The target was a nuclear transport factor 2 family protein from Alphaproteobacteria.

Target sequence: MASYQVSNHTPRRGGMTGERAMPVSTDDYVAVADFYARYNWAVDEGDADGWAQCFTEDGEFLGAIPDNPTGHEQLRQVPIASGKPSGPMRHMAVNLFCDYDGADKDTIIAKFYNAVSYWEGEGKWFVTALVTARLVRTGNSWRIRRADNIMLPRPA

Starting binder sequence: MEGLNFDQKFVFSNISVAVLKVSNTDAMPDDDKKKFNQYLDEADKLLEEADKPGLTEEEKEELMKKTLPALDEARKLLRKAKARAQ

Here is the predicted structure of the unmutated complex.
């Protein structure tokens, strides 16, 4: 009886994430992963308009910097003002998972780490953001209505 | 920005000023706008010096650090203007 424990494991992840009512479809997961790849390429390459377009018109980007930007006019300032030309930083979205926000399949709650390295000389960590984002379906892709960031290390 | 290293402080300060500036400069009283522009000019001059060829990385960093007080003052003026407009 004890020798069967491998086959009788209680799911560990169920207890950590609670009841998982609405995991996204495989197609929607791939679309969100592709979306965040393009989102990060935009900021890394200084494409301020492309990065802002990843948000809804009233999109909110909270907790990453002082004075949280809201709306495309403020959002596009983030890649413009991020400092060095596109070479110094690389943003990498890792550990992505997504659930539909209720029964509506047009809204997703996405969670991921946005790990940022800085490449002025040897590579080093810059920050890591723990992101929770509410995405809304827009055509064949997604836009960010609101992203809540917990930064490591935390800014004042 | 306690607990942050210089690179983090510099990037976050510049982003914060840029975000506030786009929406709040026109609402500034004239005296504040003059001070604000002086702080930005001061920071810009230091960055131009930091971009000159022949500087060590340490020399560039020291010049960039000198921008932080001016950026802090500029941000305070922008926050004041934002608060007045609400």
């Amino acid at each position: 009886m004890a020798s069967y424990q491998v086959s009788n494991h209680t799911p560990r992840r169920g207890g950590m994430t609670g009841e998982r009512a609405m995991p996204v479809s495989t197609d929607d997961y791939v679309a969100v992963a592709d979306f965040y790849a393009r989102y990060n390429w935009a900021v890394d390459e200084g494409d301020a308009d492309g990065w802002a377009q990843c948000f809804t018109e009233d999109g909110e980007f909270l907790g990453a910097i002082p004075d949280n930007p809201t709306g495309h006019e403020q959002l596009r300032q983030v890649p413009i003002a991020s400092g060095k030309p596109s070479g110094p930083m690389r943003h990498m979205a890792v550990n992505l998972f997504c659930d539909y926000d209720g029964a509506d399949k047009d809204t997703i709650i996405a969670k991921f780490y946005n790990a940022v390295s800085y490449w002025e000389g040897e590579g080093k960590w810059f920050v890591t953001a723990l992101v929770t984002a509410r995405l809304v379906r827009t055509g064949n892709s997604w836009r960010i209505r609101r992203a809540d960031n917990i930064m490591l290390p935390r800014p004042a | 920005m306690e607990g942050l290293n210089f690179d983090q402080k510099f990037v976050f300060s510049n982003i914060s000023v840029a975000v506030l500036k786009v929406s709040n400069t026109d609402a500034m009283p004239d005296d504040d706008k003059k001070k604000f522009n002086q702080y930005l000019d001061e920071a810009d001059k230091l960055l131009e010096e930091a971009d000159k060829p022949g500087l060590t990385e340490e020399e560039k960093e020291e010049l960039m650090k000198k921008t932080l007080p001016a950026l802090d003052e500029a941000r305070k003026l922008l926050r004041k203007a934002k608060a007045r407009a609400q």

All structures and outcomes here are predictions drawn from modeled interfaces, not measurements.

## Trial 1: V22 and R75

The binder received V22→D and R75→H. V22, in its first helix, had rested against target E73, Q74 and Q77, while R75, in its third, had grazed target D67. The result was a large predicted loss. D22 kept only Q74, H75 lay against target P66 and D67, and binder R79 lost its salt bridge to D67. A carboxylate near the acidic E73 was probably unfavorable, though neither substitution was tested alone.

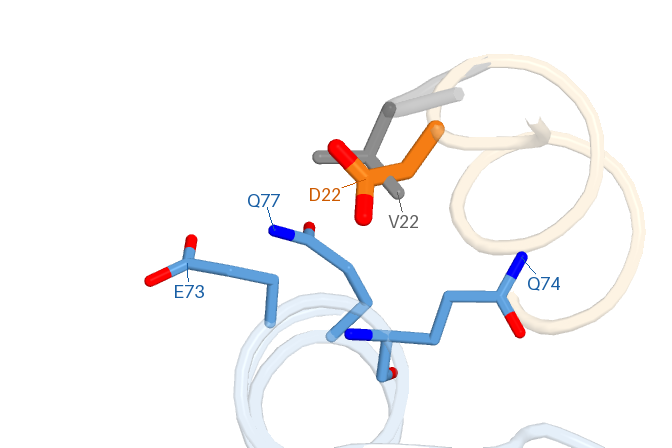
V22→D beside target E73, Q74 and Q77, with the old side chain gray, the new one orange and target residues blue. In every panel, a dashed line is a polar contact in that particular model; the text follows the consensus of the predictions, so the two can differ.

## Trial 2: F12, S16 and L20

F12→Y, S16→M and L20→E ran along the first helix. F12 had contacted target I65, F126 and V127, S16 had hydrogen-bonded to target D67, and L20 had leaned on that same aspartate. By the model, this variant was far less likely to bind. It could not be placed reliably, so no new contacts explain the result. Repulsion between E20 and D67 is one possibility.

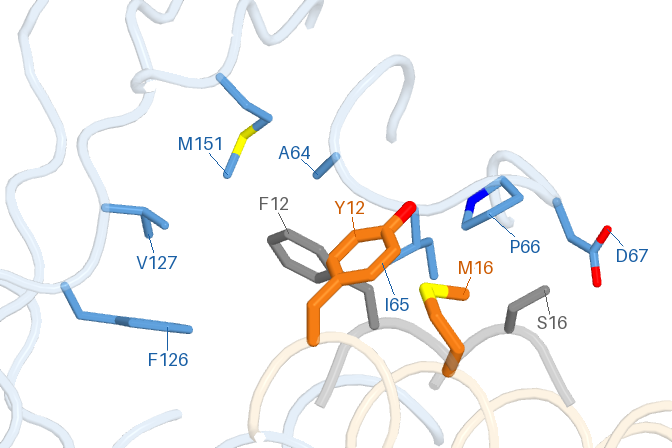
F12→Y and S16→M with target I65, D67, F126 and V127.

## Trial 3: M1, V11 and A18

This trial combined M1→I, V11→Y and A18→E. On the target, M1 had touched P66, V11 had sat against S82, M89 and F126, and A18 had brushed Q77 and A81. A large predicted loss followed. With the binder's position uncertain, the cause could not be traced to any one substitution.

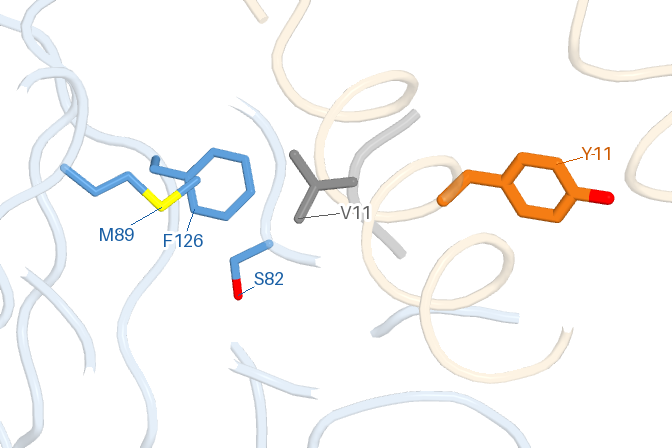
V11→Y, laid onto the earlier design's pose, with target S82, M89 and F126.

## Trial 4: M1, D7 and F12

The substitutions were M1→I, D7→S and F12→M. M1 had met target P66, D7 had skimmed target Y118, K124 and F126, and F12 had covered target I65, F126 and V127. The model rated the variant less likely to bind. I1 made no lasting contact, S7 grazed F126, and M12 only lightly touched target A64, I65, P66 and M151. Flexible methionine may have filled this hydrophobic patch less well than an aromatic ring.

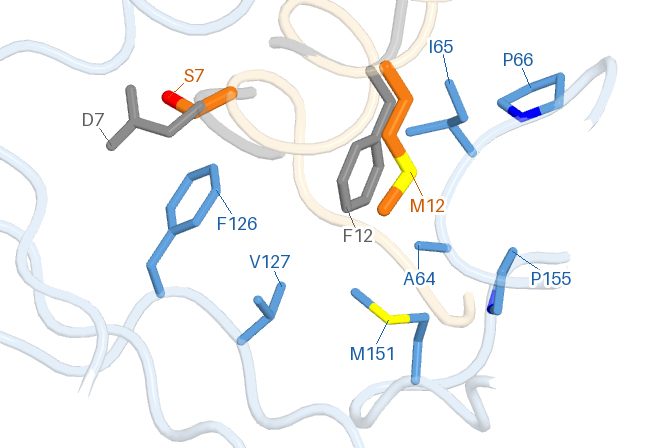
F12→M and D7→S with target I65, F126, V127 and M151.

## Trial 5: L4, N14 and S16

L4→K, N14→F and S16→L came together. L4 had lain against target P153, N14 had just reached target A81, and S16 had hydrogen-bonded to target D67. The outcome was a predicted loss. The binder shifted, with F14 meeting target A81, K84 and P85, and L16 meeting target P66 and D67. K4 found no steady partner, and binder Q8 traded its hydrogen bond to the target backbone at F126 for one at P153. The added nonpolar contacts apparently did not repay what was given up.

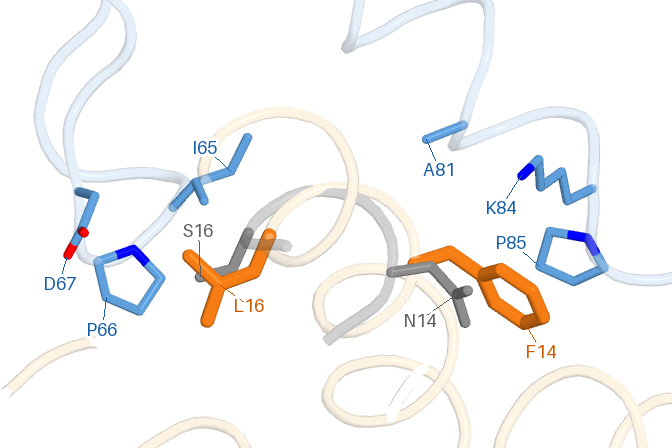
S16→L and N14→F with target P66, D67, A81, K84 and P85.

## Trial 6: L4 and V11

L4→I altered the binder residue beside target P153, and V11→Y the one against target S82, M89 and F126. The pair brought a predicted gain, and both were carried forward in the best design so far. Y11 kept valine's partners, while I4 only brushed target P153 and P155. Elsewhere, binder A18 reached target Q77, and binder R75 settled against target P66 and formed a salt bridge with D67.

A broad ring plausibly suited the target's methionine and phenylalanine, although its effect was not isolated. Since tyrosine was acceptable here, the loss in trial 3 probably involved its companion substitutions.

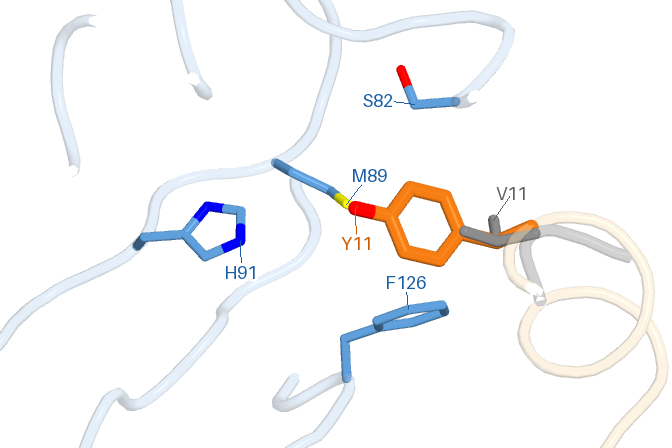
V11→Y with target S82, M89, H91 and F126.

## Trial 7: Y11 and R75

Y11→F removed the hydroxyl from the ring facing target S82, M89 and F126, and R75→G removed the side chain engaging target P66 and D67. Binding became far less likely, by the model. F11 retained the same neighbors, but G75 scarcely reached D67. The missing salt bridge and glycine's tendency to loosen helices are likely causes, though the hydroxyl may also have mattered.

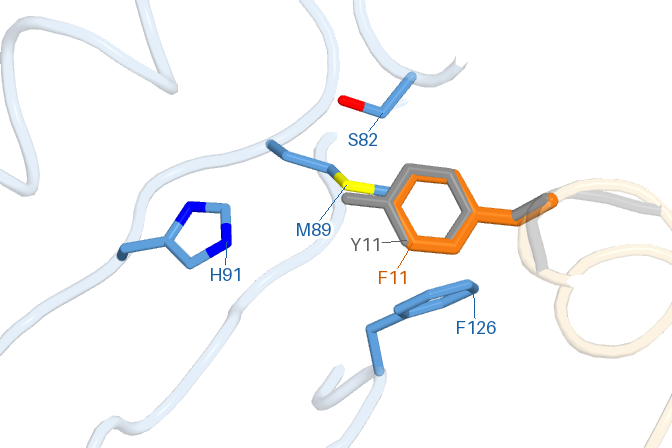
Y11→F with target S82, M89, H91 and F126.

## Trial 8: L20 and R75

L20→M and R75→L changed binder residues that both contacted target D67, the arginine also touching target P66. The predicted loss was large. M20 stayed against D67, whereas L75 hardly touched it, and binder F12 lost target I65 and M151. Binder R79 formed a salt bridge with D67, which seemingly could not compensate.

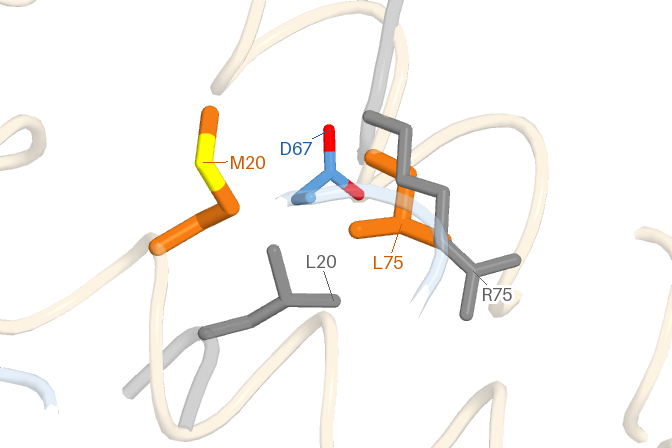
R75→L and L20→M at target D67, with the old binder laid onto the new pose.

## Trial 9: M1, N14 and L20

The binder took M1→H, N14→L and L20→P. M1 had lacked a steady partner, N14 had grazed target A81, and L20 had rested on target D67. The model gave a large predicted loss and no dependable placement. Proline, which lacks the backbone NH used in helical hydrogen bonds, may have distorted the first helix.

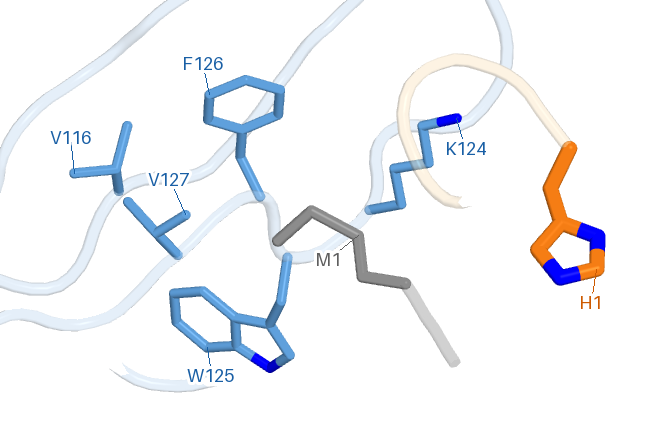
M1→H, laid onto the earlier design's pose, with target K124, W125 and F126.

## Trial 10: D7 and S23

D7→N and S23→V replaced an aspartate then salt-bridged to target K124 and a serine hydrogen-bonded to target Q74. Predicted binding was essentially unchanged, and neither substitution was kept. N7 lightly touched target Y118 and F126, and V23 skimmed Q74. Both polar links thus appeared dispensable, perhaps because water competes well for such groups.

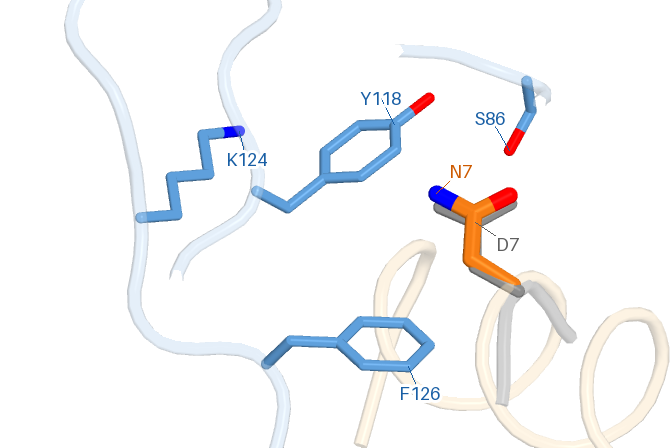
D7→N with target Y118, K124 and F126.

## Trial 11: Y11 and L20

Y11→M exchanged the ring lying against target S82, M89 and F126, while L20→Y replaced the leucine beside target D67. This design was much less likely to bind, by the model. Its pose was too uncertain to supply an explanation, though lost aromatic surface at position 11 and crowding at 20 are both plausible.

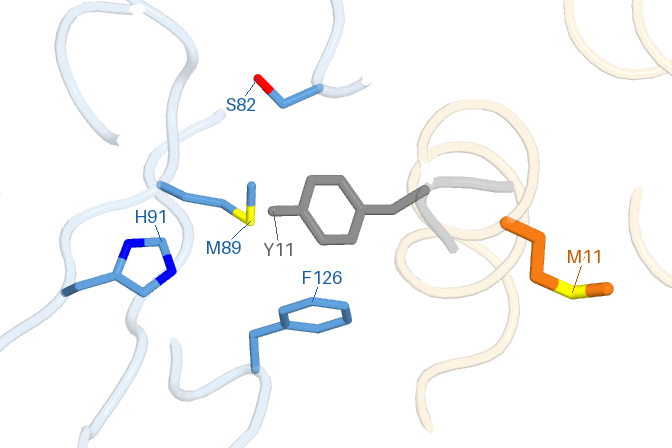
Y11→M with target S82, M89, H91 and F126.

## Trial 12: I4, D7 and F36

This trial joined I4→Y, D7→E and F36→Y. I4 had brushed target P153 and P155, D7 had paired with target K124, and F36, in the binder's second helix, had made no steady target contact. A predicted gain made this the best design so far, with all three carried forward.

Y4 lay against both prolines, and the backbone of binder M1, E2 and G3 hydrogen-bonded to that of P155. E7 merely grazed target F126, and Y36 gained no stable partner. Aromatic rings stack well on proline, so Y4 may have steadied the binder's N-terminus, although it was not tested alone.

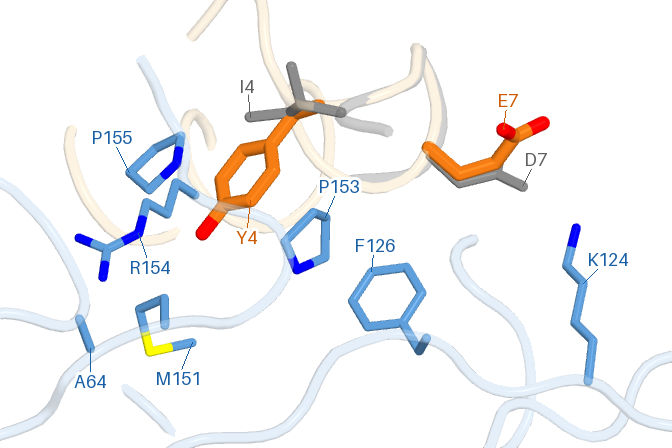
I4→Y and D7→E with target K124, F126, P153 and P155.

## Trial 13: Y4 and F12

Y4→I and F12→A replaced two binder rings, the first against target P153 and P155, the second against target I65, V127 and M151. Together they produced a predicted loss. I4 retained only a faint contact with P153, and A12 with I65. The backbone hydrogen bonds to P155 disappeared, while binder I15 gained contact with I65. The smaller side chains probably left both patches poorly covered.

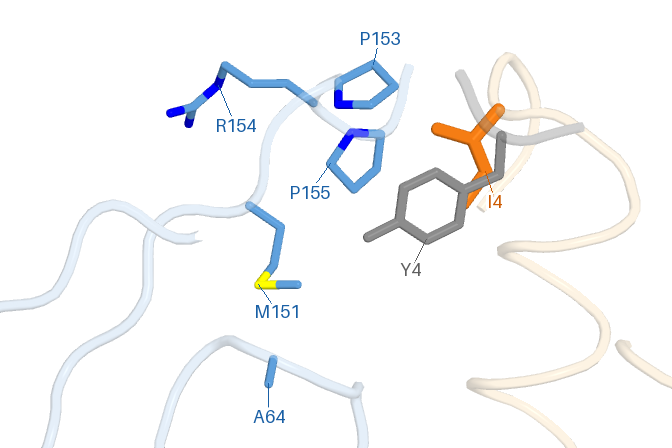
Y4→I with target M151, P153 and P155.

## Trial 14: V22 and R75

V22→I enlarged the side chain against target E73, Q74 and Q77, and R75→A shortened the one engaging target P66 and D67. The model judged binding far less likely. I22 kept valine's partners and A75 still met P66, but the salt bridge to D67 was gone, again suggesting a role for arginine. The backbone bonds to target P155 also vanished despite binder Y4, so that ring did not guarantee them.

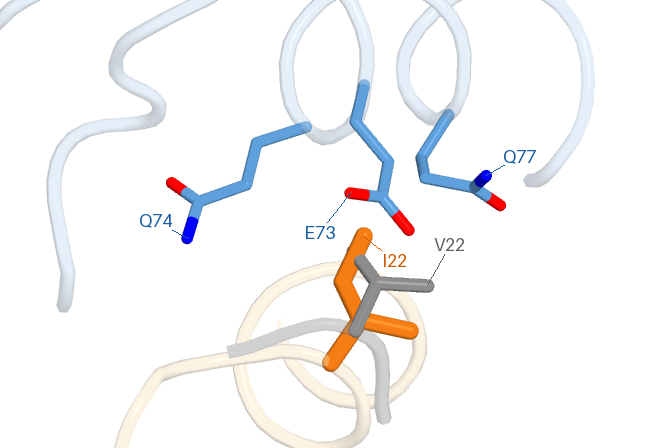
V22→I with target E73, Q74 and Q77.

## Trial 15: F10, Y11 and S16

The substitutions were F10→Y, Y11→N and S16→L. On the target, F10 had touched P85, Y11 had covered S82, M89 and F126, and S16 had hydrogen-bonded to D67. There was a large predicted loss. Y10 had no steady contact, while N11 hydrogen-bonded to the S82 backbone and still met M89 and F126. L16 lay against target P66 and D67, and the backbone bonds to target P155 were lost. As in trial 5, leucine may have covered a carboxylate while depriving it of a polar partner.

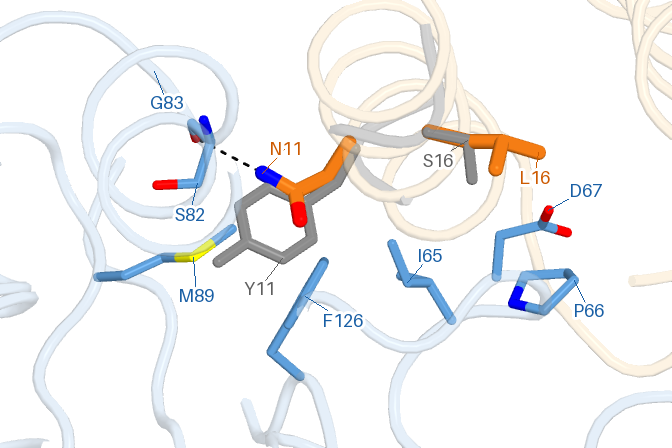
Y11→N and S16→L with target P66, D67, S82, M89 and F126.

## What the target wants

The best design overall came from trial 12. It differed from the start by L4→Y, D7→E, V11→Y and F36→Y, which together gave a large predicted gain and a confidently modeled interface.

Final binder sequence: MEGYNFEQKFYFSNISVAVLKVSNTDAMPDDDKKKYNQYLDEADKLLEEADKPGLTEEEKEELMKKTLPALDEARKLLRKAKARAQ

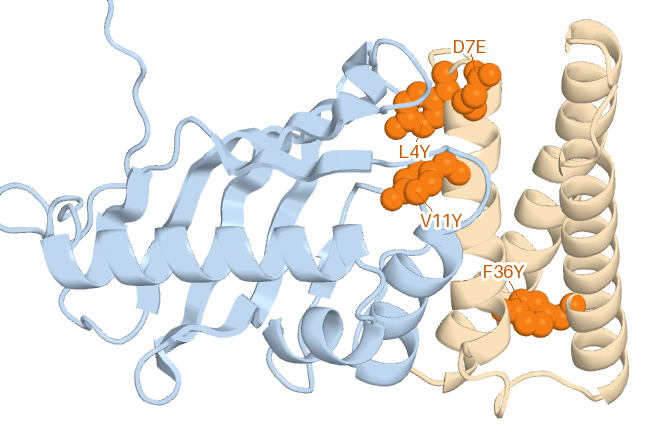
The final complex, with the target pale blue, the binder pale orange and side chains that differ from the start as orange spheres.

The predictions favor aromatic side chains at binder position 4, against target P153 and P155; at 11, against target M89 and F126; and at 12, against target I65, V127 and M151. Along the first helix, aliphatic I15, V19 and V22 covered the target's surface from P69 to A81, and Q8 hydrogen-bonded to the target backbone at F126, though of these only V22 was varied. Around target D67, the predictions favor a small hydrogen-bond donor at binder position 16, leucine at 20 and arginine at 75. Positions 7 and 23 appeared more tolerant.

Because substitutions always came in groups, the cautions are inferences. The predictions disfavor removing the binder's R75, shrinking its interface rings, putting a nonpolar residue at 16, introducing proline into the first helix, or placing acidic residues at 18, 20 or 22, near the target stretch bearing D67 and E73.